# Tuning an antibody Fv against a ParB/Sulfiredoxin domain-containing protein

The target is a bacterial ParB/Sulfiredoxin domain-containing protein.

Target sequence: MPVIDLAWHLDLPFWANGGKPFKVRPSAVAADRSRYPAQWERTMAADLRFALHARTRSTGQVVILDGIHRLLKASILGWPTVNVRLLTEADLDDIAIAAPR

Starting Fv, with VH and VL each numbered sequentially: VH: QVQLVQSGAEVRKPGASTKVSCKASGYTFTKSASHWVRQAPGQGLEWMGIIDLLIKLITYAQKLQGRVTMTRDTSTSTVYMELSSLRSEDTAVYYCARGIKSRTVIGNLIDYWGQGTLVTVSS VL: QSVLTQPSSVSGTPGQRVTISCSGSSSNIGRFNVNWYQQLPGTAPKLLIYGNSNRRSGVPDRFSGSKSGTSASLAISGLQSEDEADYYCAAPDETTTDVVFGGGTKLTVL

Predicted structure:
């Protein structure tokens, strides 16, 4: 799946800061790795062989449920595409998620 | 007719900052990326970072993290590179360059280069 | 101390074939495509080869690139005096996330 179609996730405040959820954008971590060393370390440890998990909205838009660190790493390294697995409703019922809409 | 025109040569003292501009023309600025690469006299090329306007992502070379800042002005199709806490080893020609994405090539492709801007750091 | 290792110089006579090597590691050339840049004296670099082996538009077909394992090679057949320049390989590096360049190779046409 093209990174350009997923990159909008990198500008959303998915990551916690000081224990408070939804404060830090992945793009901010990329621009200032020394300010966010834990998130930077997770990004560099991400394994791009594994697919991101996503679902499709009724509009057809693909929303990432898991793998934002992998997406960030791929984007920094200039990968044109990433592997994505679309989850079913049954898969979603098995996973506790706080996904953006 | 892709063109990248950089600001003129500068002389700075150690500890100061420099800000080099790069005005782009001949392509869709907001769907591209800009790299910065420097070259000390008689030396090789050193990558400094990228500002990707298409995916809105900025990353800096590991050794320059904390000293370099890249910004843009979309109304003038201009990117800027600012380097702070200058040292004599920062004396170099600074190049901006267009980055494009290929559907078939992994990595950040640098295809057109500006003319270069000499920044001299001397006491 | 370049991440990618190139010979400091190569030479040849007009009409010869020369090669310029670029040696890296599994974190760069082993995972990513290699690009090549030509820098004529007193000028900015220009893109010569991208994606290991694709010539930039306007580059003569006597320039060719290849990659095997963690190494890449630029070959110039039918060497001409205007080919005298510095040549750089480049690739992303997964360990640092930087784009890394070779130290450059000065090509002299005798």
């Amino acid at each position: 799946m093209p990174v350009i179609d997923l990159a909008w996730h990198l500008d959303l405040p998915f990551w916690a800061n000081g224990g408070k959820p939804f404060k830090v954008r992945p793009s901010a971590v990329a621009a200032d790795r020394s300010r966010y060393p834990a998130q930077w370390e997770r990004t560099m440890a991400a394994d791009l062989r594994f697919a991101l998990h996503a679902r499709t909205r009724s509009t057809g838009q693909v929303v990432i449920l898991d793998g934002i660190h992998r997406l960030l790493k791929a984007s920094i390294l200039g990968w044109p595409t990433v592997n994505v697995r679309l989850l079913t409703e049954a898969d979603l019922d098995d996973i506790a998620i706080a996904a953006p809409r | 007719q892709v063109q990248l025109v950089q600001s003129g040569a500068e002389v700075r003292k150690p500890g100061a900052s420099t800000k080099v501009s790069c005005k782009a023309s001949g392509y869709t600025f907001t769907k591209s990326a800009s790299h910065w690469v420097r070259q000390a006299p008689g030396q090789g090329l050193e990558w400094m970072g990228i500002i990707d306007l298409l995916i809105k992502l900025i990353t800096y070379a590991q050794k320059l993290q904390g000293r370099v800042t890249m910004t843009r002005d979309t109304s003038t199709s201009t990117v800027y590179m600012e380097l702070s806490s200058l040292r004599s080893e920062d004396t170099a020609v600074y190049y901006c360059a267009r980055g494009i994405k290929s559907r078939t090539v992994i990595g950040n492709l640098i295809d057109y280069w500006g003319q270069g801007t000499l920044v001299t750091v001397s006491s | 101390q370049s991440v990618l290792t190139q010979p400091s110089s190569v030479s040849g006579t007009p009409g010869q074939r020369v090669t310029i090597s670029c040696s890296g590691s599994s974190s760069n050339i082993g995972r990513f495509n290699v690009n090549w840049y030509q820098q004529l004296p007193g000028t900015a670099p220009k893109l010569l080869i991208y994606g290991n082996s694709n010539r930039r538009s306007g580059v003569p077909d006597r320039f060719s690139g290849s990659k095997s394992g963690t190494s890449a090679s630029l070959a110039i057949s039918g060497l001409q005096s205007e080919d005298e320049a510095d040549y750089y390989c480049a690739a992303p590096d997964e360990t640092t996330t930087d784009v890394v360049f070779g130290g450059g190779t000065k090509l002299t046409v005798l």

All structures and binding effects described here come from computational prediction of the interface, not from measurement.

## The VH loops and the VL rim

The first variant combines VH K56T with VL D93E. In the starting design, which serves as the baseline, VH K56 grazes target S27 and VL D93 grazes target L77. The variant is predicted to bind worse, so neither change is kept. The threonine makes faint contact with target D11 and S27, while the glutamate finds no steady partner. Such marginal contacts do not explain the loss.

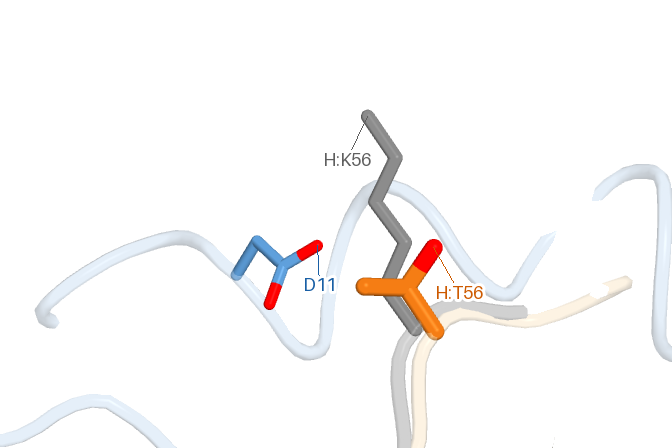
VH K56T is shown near target D11, with the old side chain in gray, the new one in orange and the target in blue. The close-ups each come from a single predicted structure, whose polar contacts are dashed; a bond that most other predictions lack is treated as absent in the text.

Next come VH K56Q, VH I106F and VL T96D. VH I106 rests against target W79 and P80, whereas VH K56 and VL T96 only brush target S27 and R33, respectively. Together the changes are expected to reduce affinity sharply, and the baseline stands. The complex cannot be modelled reliably, so there are no new contacts to interpret. The bulkier ring or the shift toward negative charge could be responsible.

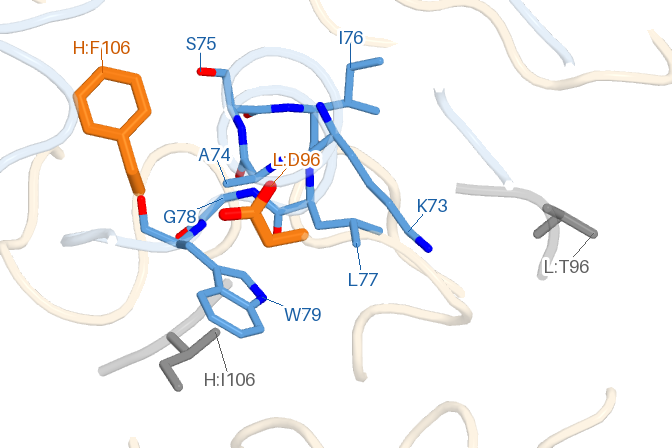
VL T96D and VH I106F are laid onto the baseline pose beside target residues K73 through W79.

Another variant makes the changes VH A33E, VH V105I and VL R31S. VH A33 has no steady contact, VH V105 lightly touches target P80, and VL R31 just reaches target W79. This design is predicted to bind better and becomes the baseline. VH I105 skims target G78 and P80, while VH E33 and VL S31 have no lasting partner. VL E94 also loses its packing and salt bridge with target K73, which suggests that this pairing is dispensable. The contacts offer no clear reason for the gain.

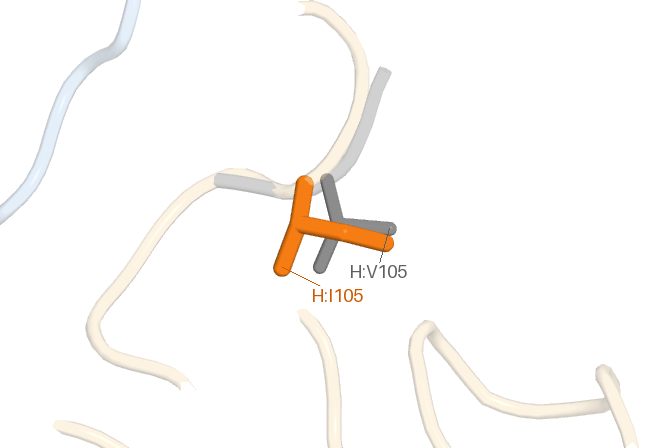
VH V105I is shown with no target residue close enough to be drawn.

From there, VH E33A restores the alanine and VH K101R swaps one positive side chain for another in CDR-H3. Neither outgoing residue holds a steady contact. The pair is expected to enhance affinity, and both changes are carried forward. VH A33 still has no partner, but VH R101 lies against target I4 and S75 and donates a hydrogen bond to the S75 backbone. VH I106 also firms up its contact with target W79. Arginine's longer reach and flat guanidinium group offer a plausible explanation, although the two changes are not tested separately.

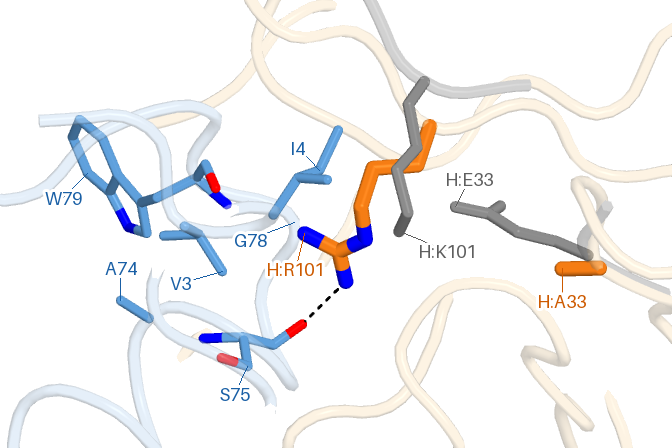
VH K101R and E33A are shown with target V3, I4, A74, S75, G78 and W79.

The following variant carries VH I105V, VH I106P and VL T95S. In the baseline, VH I105 skims target G78 and P80, VH I106 leans on target W79 and P80, and VL T95 grazes target M44. Predicted binding is about the same, so the baseline is retained. The proline sits against P80 without the W79 contact, the valine brushes P80, and the serine still grazes M44. This edge of the site seems to accept somewhat smaller side chains.

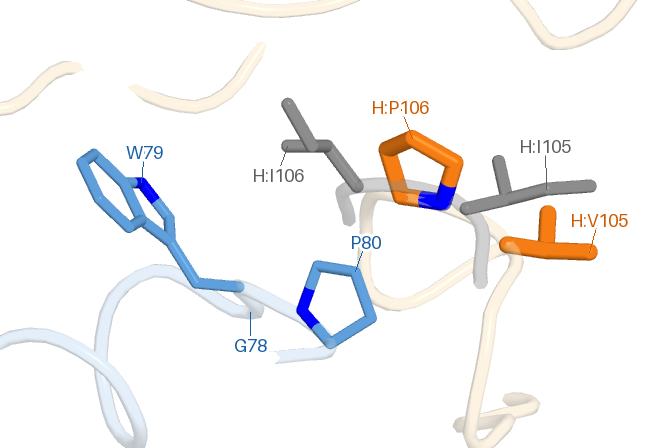
VH I106P and I105V appear beside target G78, W79 and P80.

## Around target S75 and I76

VH L57I is paired with VL P92S. VH L57, in CDR-H2, nestles among target S27, A30, L72, S75 and I76, while VL P92 has only a glancing contact with target L77. Affinity is expected to stay essentially level, and the changes are not adopted. The isoleucine keeps S27 and A30 but trades the others for target L10, and the serine stays near L77. VH N108 gains a hydrogen bond to the target I76 backbone, while the VL T96 backbone loses one to target R33. Gains and losses may roughly cancel.

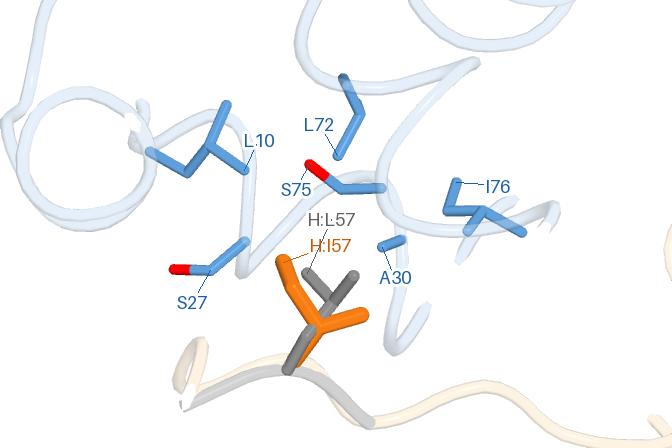
VH L57I is shown among target L10, S27, A30, L72, S75 and I76.

The next variant joins VH T59R to VH R101K. VH T59 sits against target A30 and I76, and VH R101 engages target I4 and S75. The result is predicted to bind far worse and is discarded. VH R59 keeps the threonine's contacts and adds a hydrogen bond to the I76 backbone, but VH K101 has no steady contact. VH Y60 and Q65 let go of target R33, with Q65 bonding to the target A31 backbone instead, and VL T97 loses target L77. Both the missing arginine at VH 101 and crowding around VH 59 could contribute.

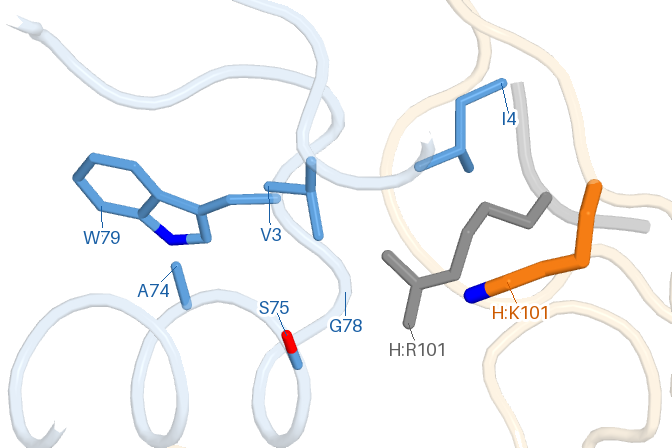
VH R101K is shown with target V3, I4, A74, S75, G78 and W79.

VH R101Q and VH I106Y replace the arginine on target I4 and S75 and the isoleucine on target W79 and P80. A large reduction in affinity is expected, which leaves the baseline in place. The tyrosine keeps the isoleucine's partners, and VH R103 gains contact with target P2. The glutamine, however, only brushes target V3, I4, G78 and W79. Loss of the hydrogen bond to S75 is a likely cause, though a cost from the larger ring cannot be excluded.

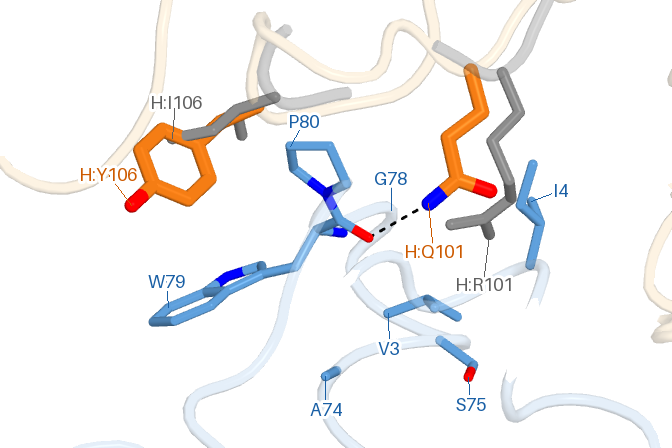
VH R101Q and I106Y appear with target residues including I4, S75, W79 and P80.

## Target D5 and the patch around W40

Glycine enters at two positions with VH R103G and VL D93G. VH R103 forms a salt bridge with target D5, and VL D93 lightly touches target L77. This variant is predicted to bind much worse and is set aside. No dependable binding geometry emerges for it. Removing the charge pair may matter, and glycines may also loosen both CDR3 loops.

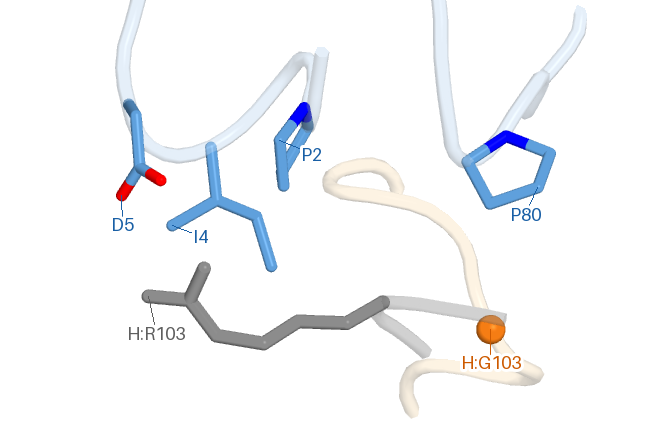
VH R103G is laid onto the baseline pose near target P2, I4, D5 and P80.

Aromatic rings arrive with VH I105F and VL T97Y. VH I105 skims target G78 and P80. VL T97 hydrogen-bonds to target R33 and fits against target W40, M44, I76 and L77. The changes are expected to reduce affinity greatly, so the baseline holds. The phenylalanine makes the same faint contacts as before. The tyrosine keeps the nonpolar partners, reaches target K73 and bonds to the M44 backbone, but lacks the bond to R33. VH Q65 also gains a hydrogen bond to the target A31 backbone. Extra contacts need not mean a better fit, and this patch may suit a compact residue that can bond to R33.

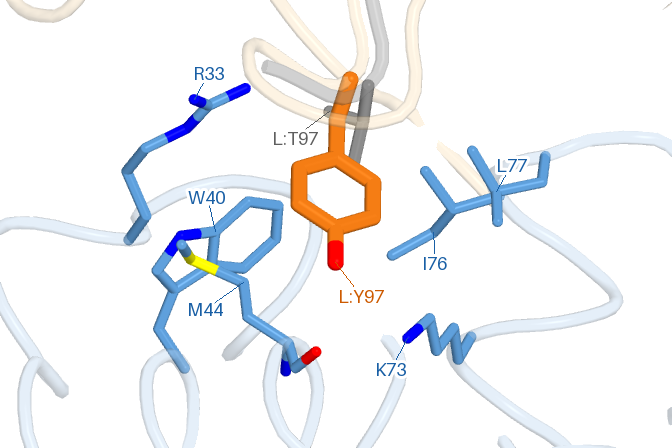
VL T97Y is shown among target R33, W40, M44, K73, I76 and L77.

VH R103S and VL T97S put serine in place of the arginine paired with target D5 and the threonine that links target R33 to the W40 patch. Predicted binding is far worse, and both changes are dropped. The Fv's placement is too uncertain to assign contacts. Serine cannot form the salt bridge, and it lacks threonine's methyl group for nonpolar packing, so either change could be costly.

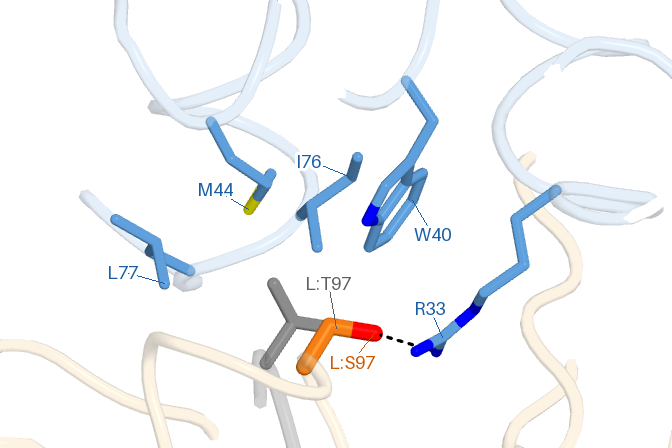
VL T97S is shown with target R33, W40, M44, I76 and L77.

## CDR-H3 and its neighbors

VH I106P returns, now with VH N108I. VH I106 rests on target W79 and P80, while VH N108 has no steady contact. The variant is predicted to bind better, and both changes join the baseline. The proline contacts both W79 and P80, VH I108 settles against target G78, and VH R103 gains contact with target P2. A nonpolar side chain may cover the exposed surface at G78 well, while proline may stiffen the loop. Proline brings no net gain in its earlier combination, which hints at a role for I108 without isolating it.

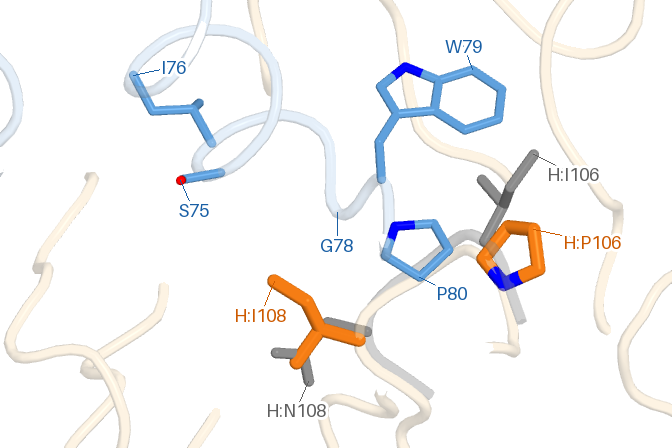
VH I106P and N108I appear beside target S75, I76, G78, W79 and P80.

On this baseline, VH S102R and VH R103Y move the positive charge back by one position. VH S102 grazes target I4 and P80, and VH R103 contacts target P2 and pairs with D5. The combination is expected to reduce affinity and is not kept. Both new residues merely brush P80. VH R101 loses its packing against target I4 and S75, although VH I55 and L57 pick up target S75 and L72, respectively. An arginine next door apparently cannot take over the salt bridge.

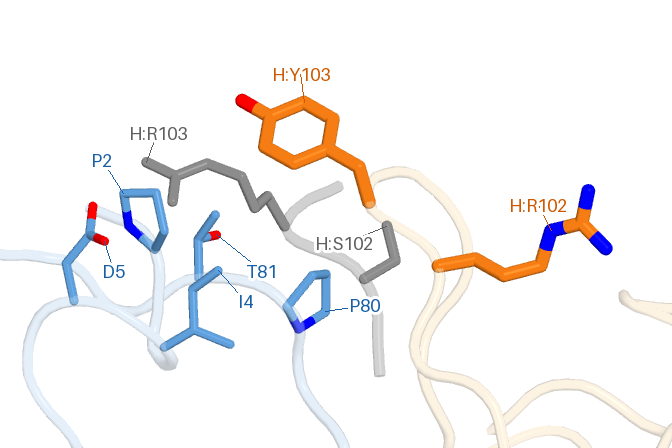
VH R103Y and S102R are shown with target P2, I4, D5, P80 and T81.

VH L54V accompanies VH G107Y. VH L54 leans on target I4, and VH G107 shares a main-chain hydrogen bond with target G78. This design is predicted to bind much worse, so the baseline remains. Both interactions survive, and target S75 gains packing from VH I55 while losing it from VH R101. These shifts hardly explain so large a drop. One possibility is that the loop needs a backbone shape that glycine adopts more easily.

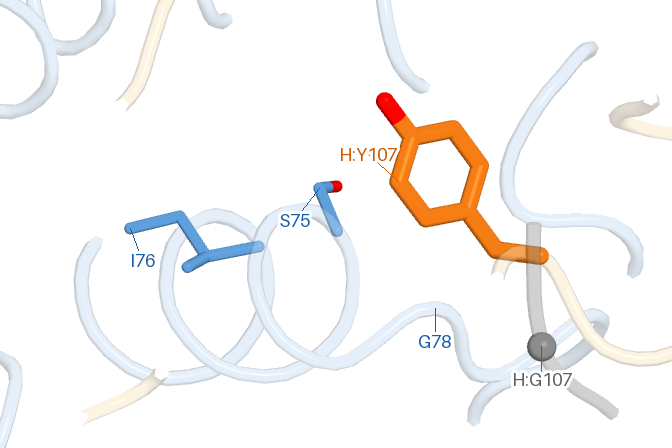
VH G107Y is shown near target S75, I76 and G78.

VH S34L and VH I100T change residues that have no steady contact with the target. Expected affinity is essentially unchanged, and neither is carried forward. The new side chains also find no partner, though VH L57 gains contact with target L72. These positions probably tolerate the changes because they lie outside the contact surface.

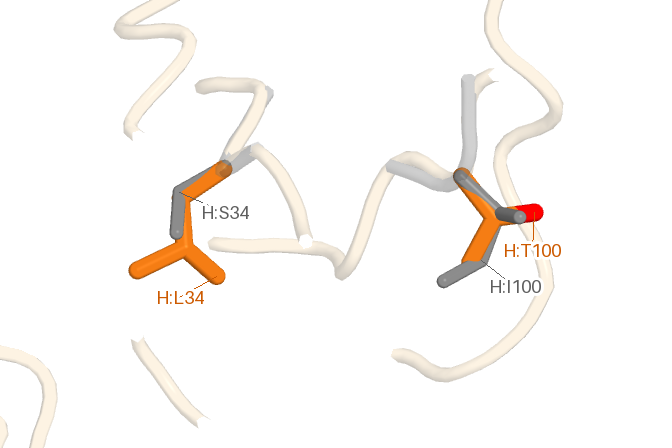
VH S34L and I100T are shown with no target residue close enough to be drawn.

## The whole interface

The best design carries VH K101R, V105I, I106P and N108I, together with VL R31S. It is predicted to bind far better than the starting Fv, and its interface is modelled with confidence.

Final sequence: VH: QVQLVQSGAEVRKPGASTKVSCKASGYTFTKSASHWVRQAPGQGLEWMGIIDLLIKLITYAQKLQGRVTMTRDTSTSTVYMELSSLRSEDTAVYYCARGIRSRTIPGILIDYWGQGTLVTVSS VL: QSVLTQPSSVSGTPGQRVTISCSGSSSNIGSFNVNWYQQLPGTAPKLLIYGNSNRRSGVPDRFSGSKSGTSASLAISGLQSEDEADYYCAAPDETTTDVVFGGGTKLTVL

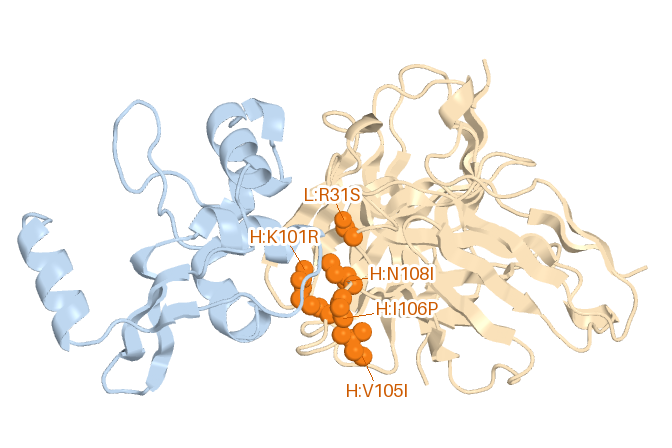
The final complex is shown with the target in pale blue, the binder in pale orange and the side chains that differ from the start as orange spheres.

The predictions favor a CDR-H3 with arginine at VH 101, to reach target I4 and the S75 backbone, and another at VH 103, to pair with target D5. Further along, they favor nonaromatic, nonpolar residues against target G78 to P80: proline at VH 106 and isoleucine at VH 108, flanking a glycine at VH 107 that bonds to the target backbone.

In CDR-H2, the favored design keeps aliphatic side chains at VH 54, 55 and 57 and threonine at VH 59, covering target I4, A7, S27, A30, S75 and I76. The backbones of VH I58 and Y60 hydrogen-bond to target A31 and R33. In VL, threonine at 97 offers both a hydroxyl for target R33 and a compact fit against W40, M44, I76 and L77, while VL F32 covers target L77 and W79.

The predictions argue against replacing either CDR-H3 arginine or VL T97, and against aromatic rings at VH 105 to 107. Because every variant combines changes, these preferences are inferences, strongest where different replacements at one position point the same way.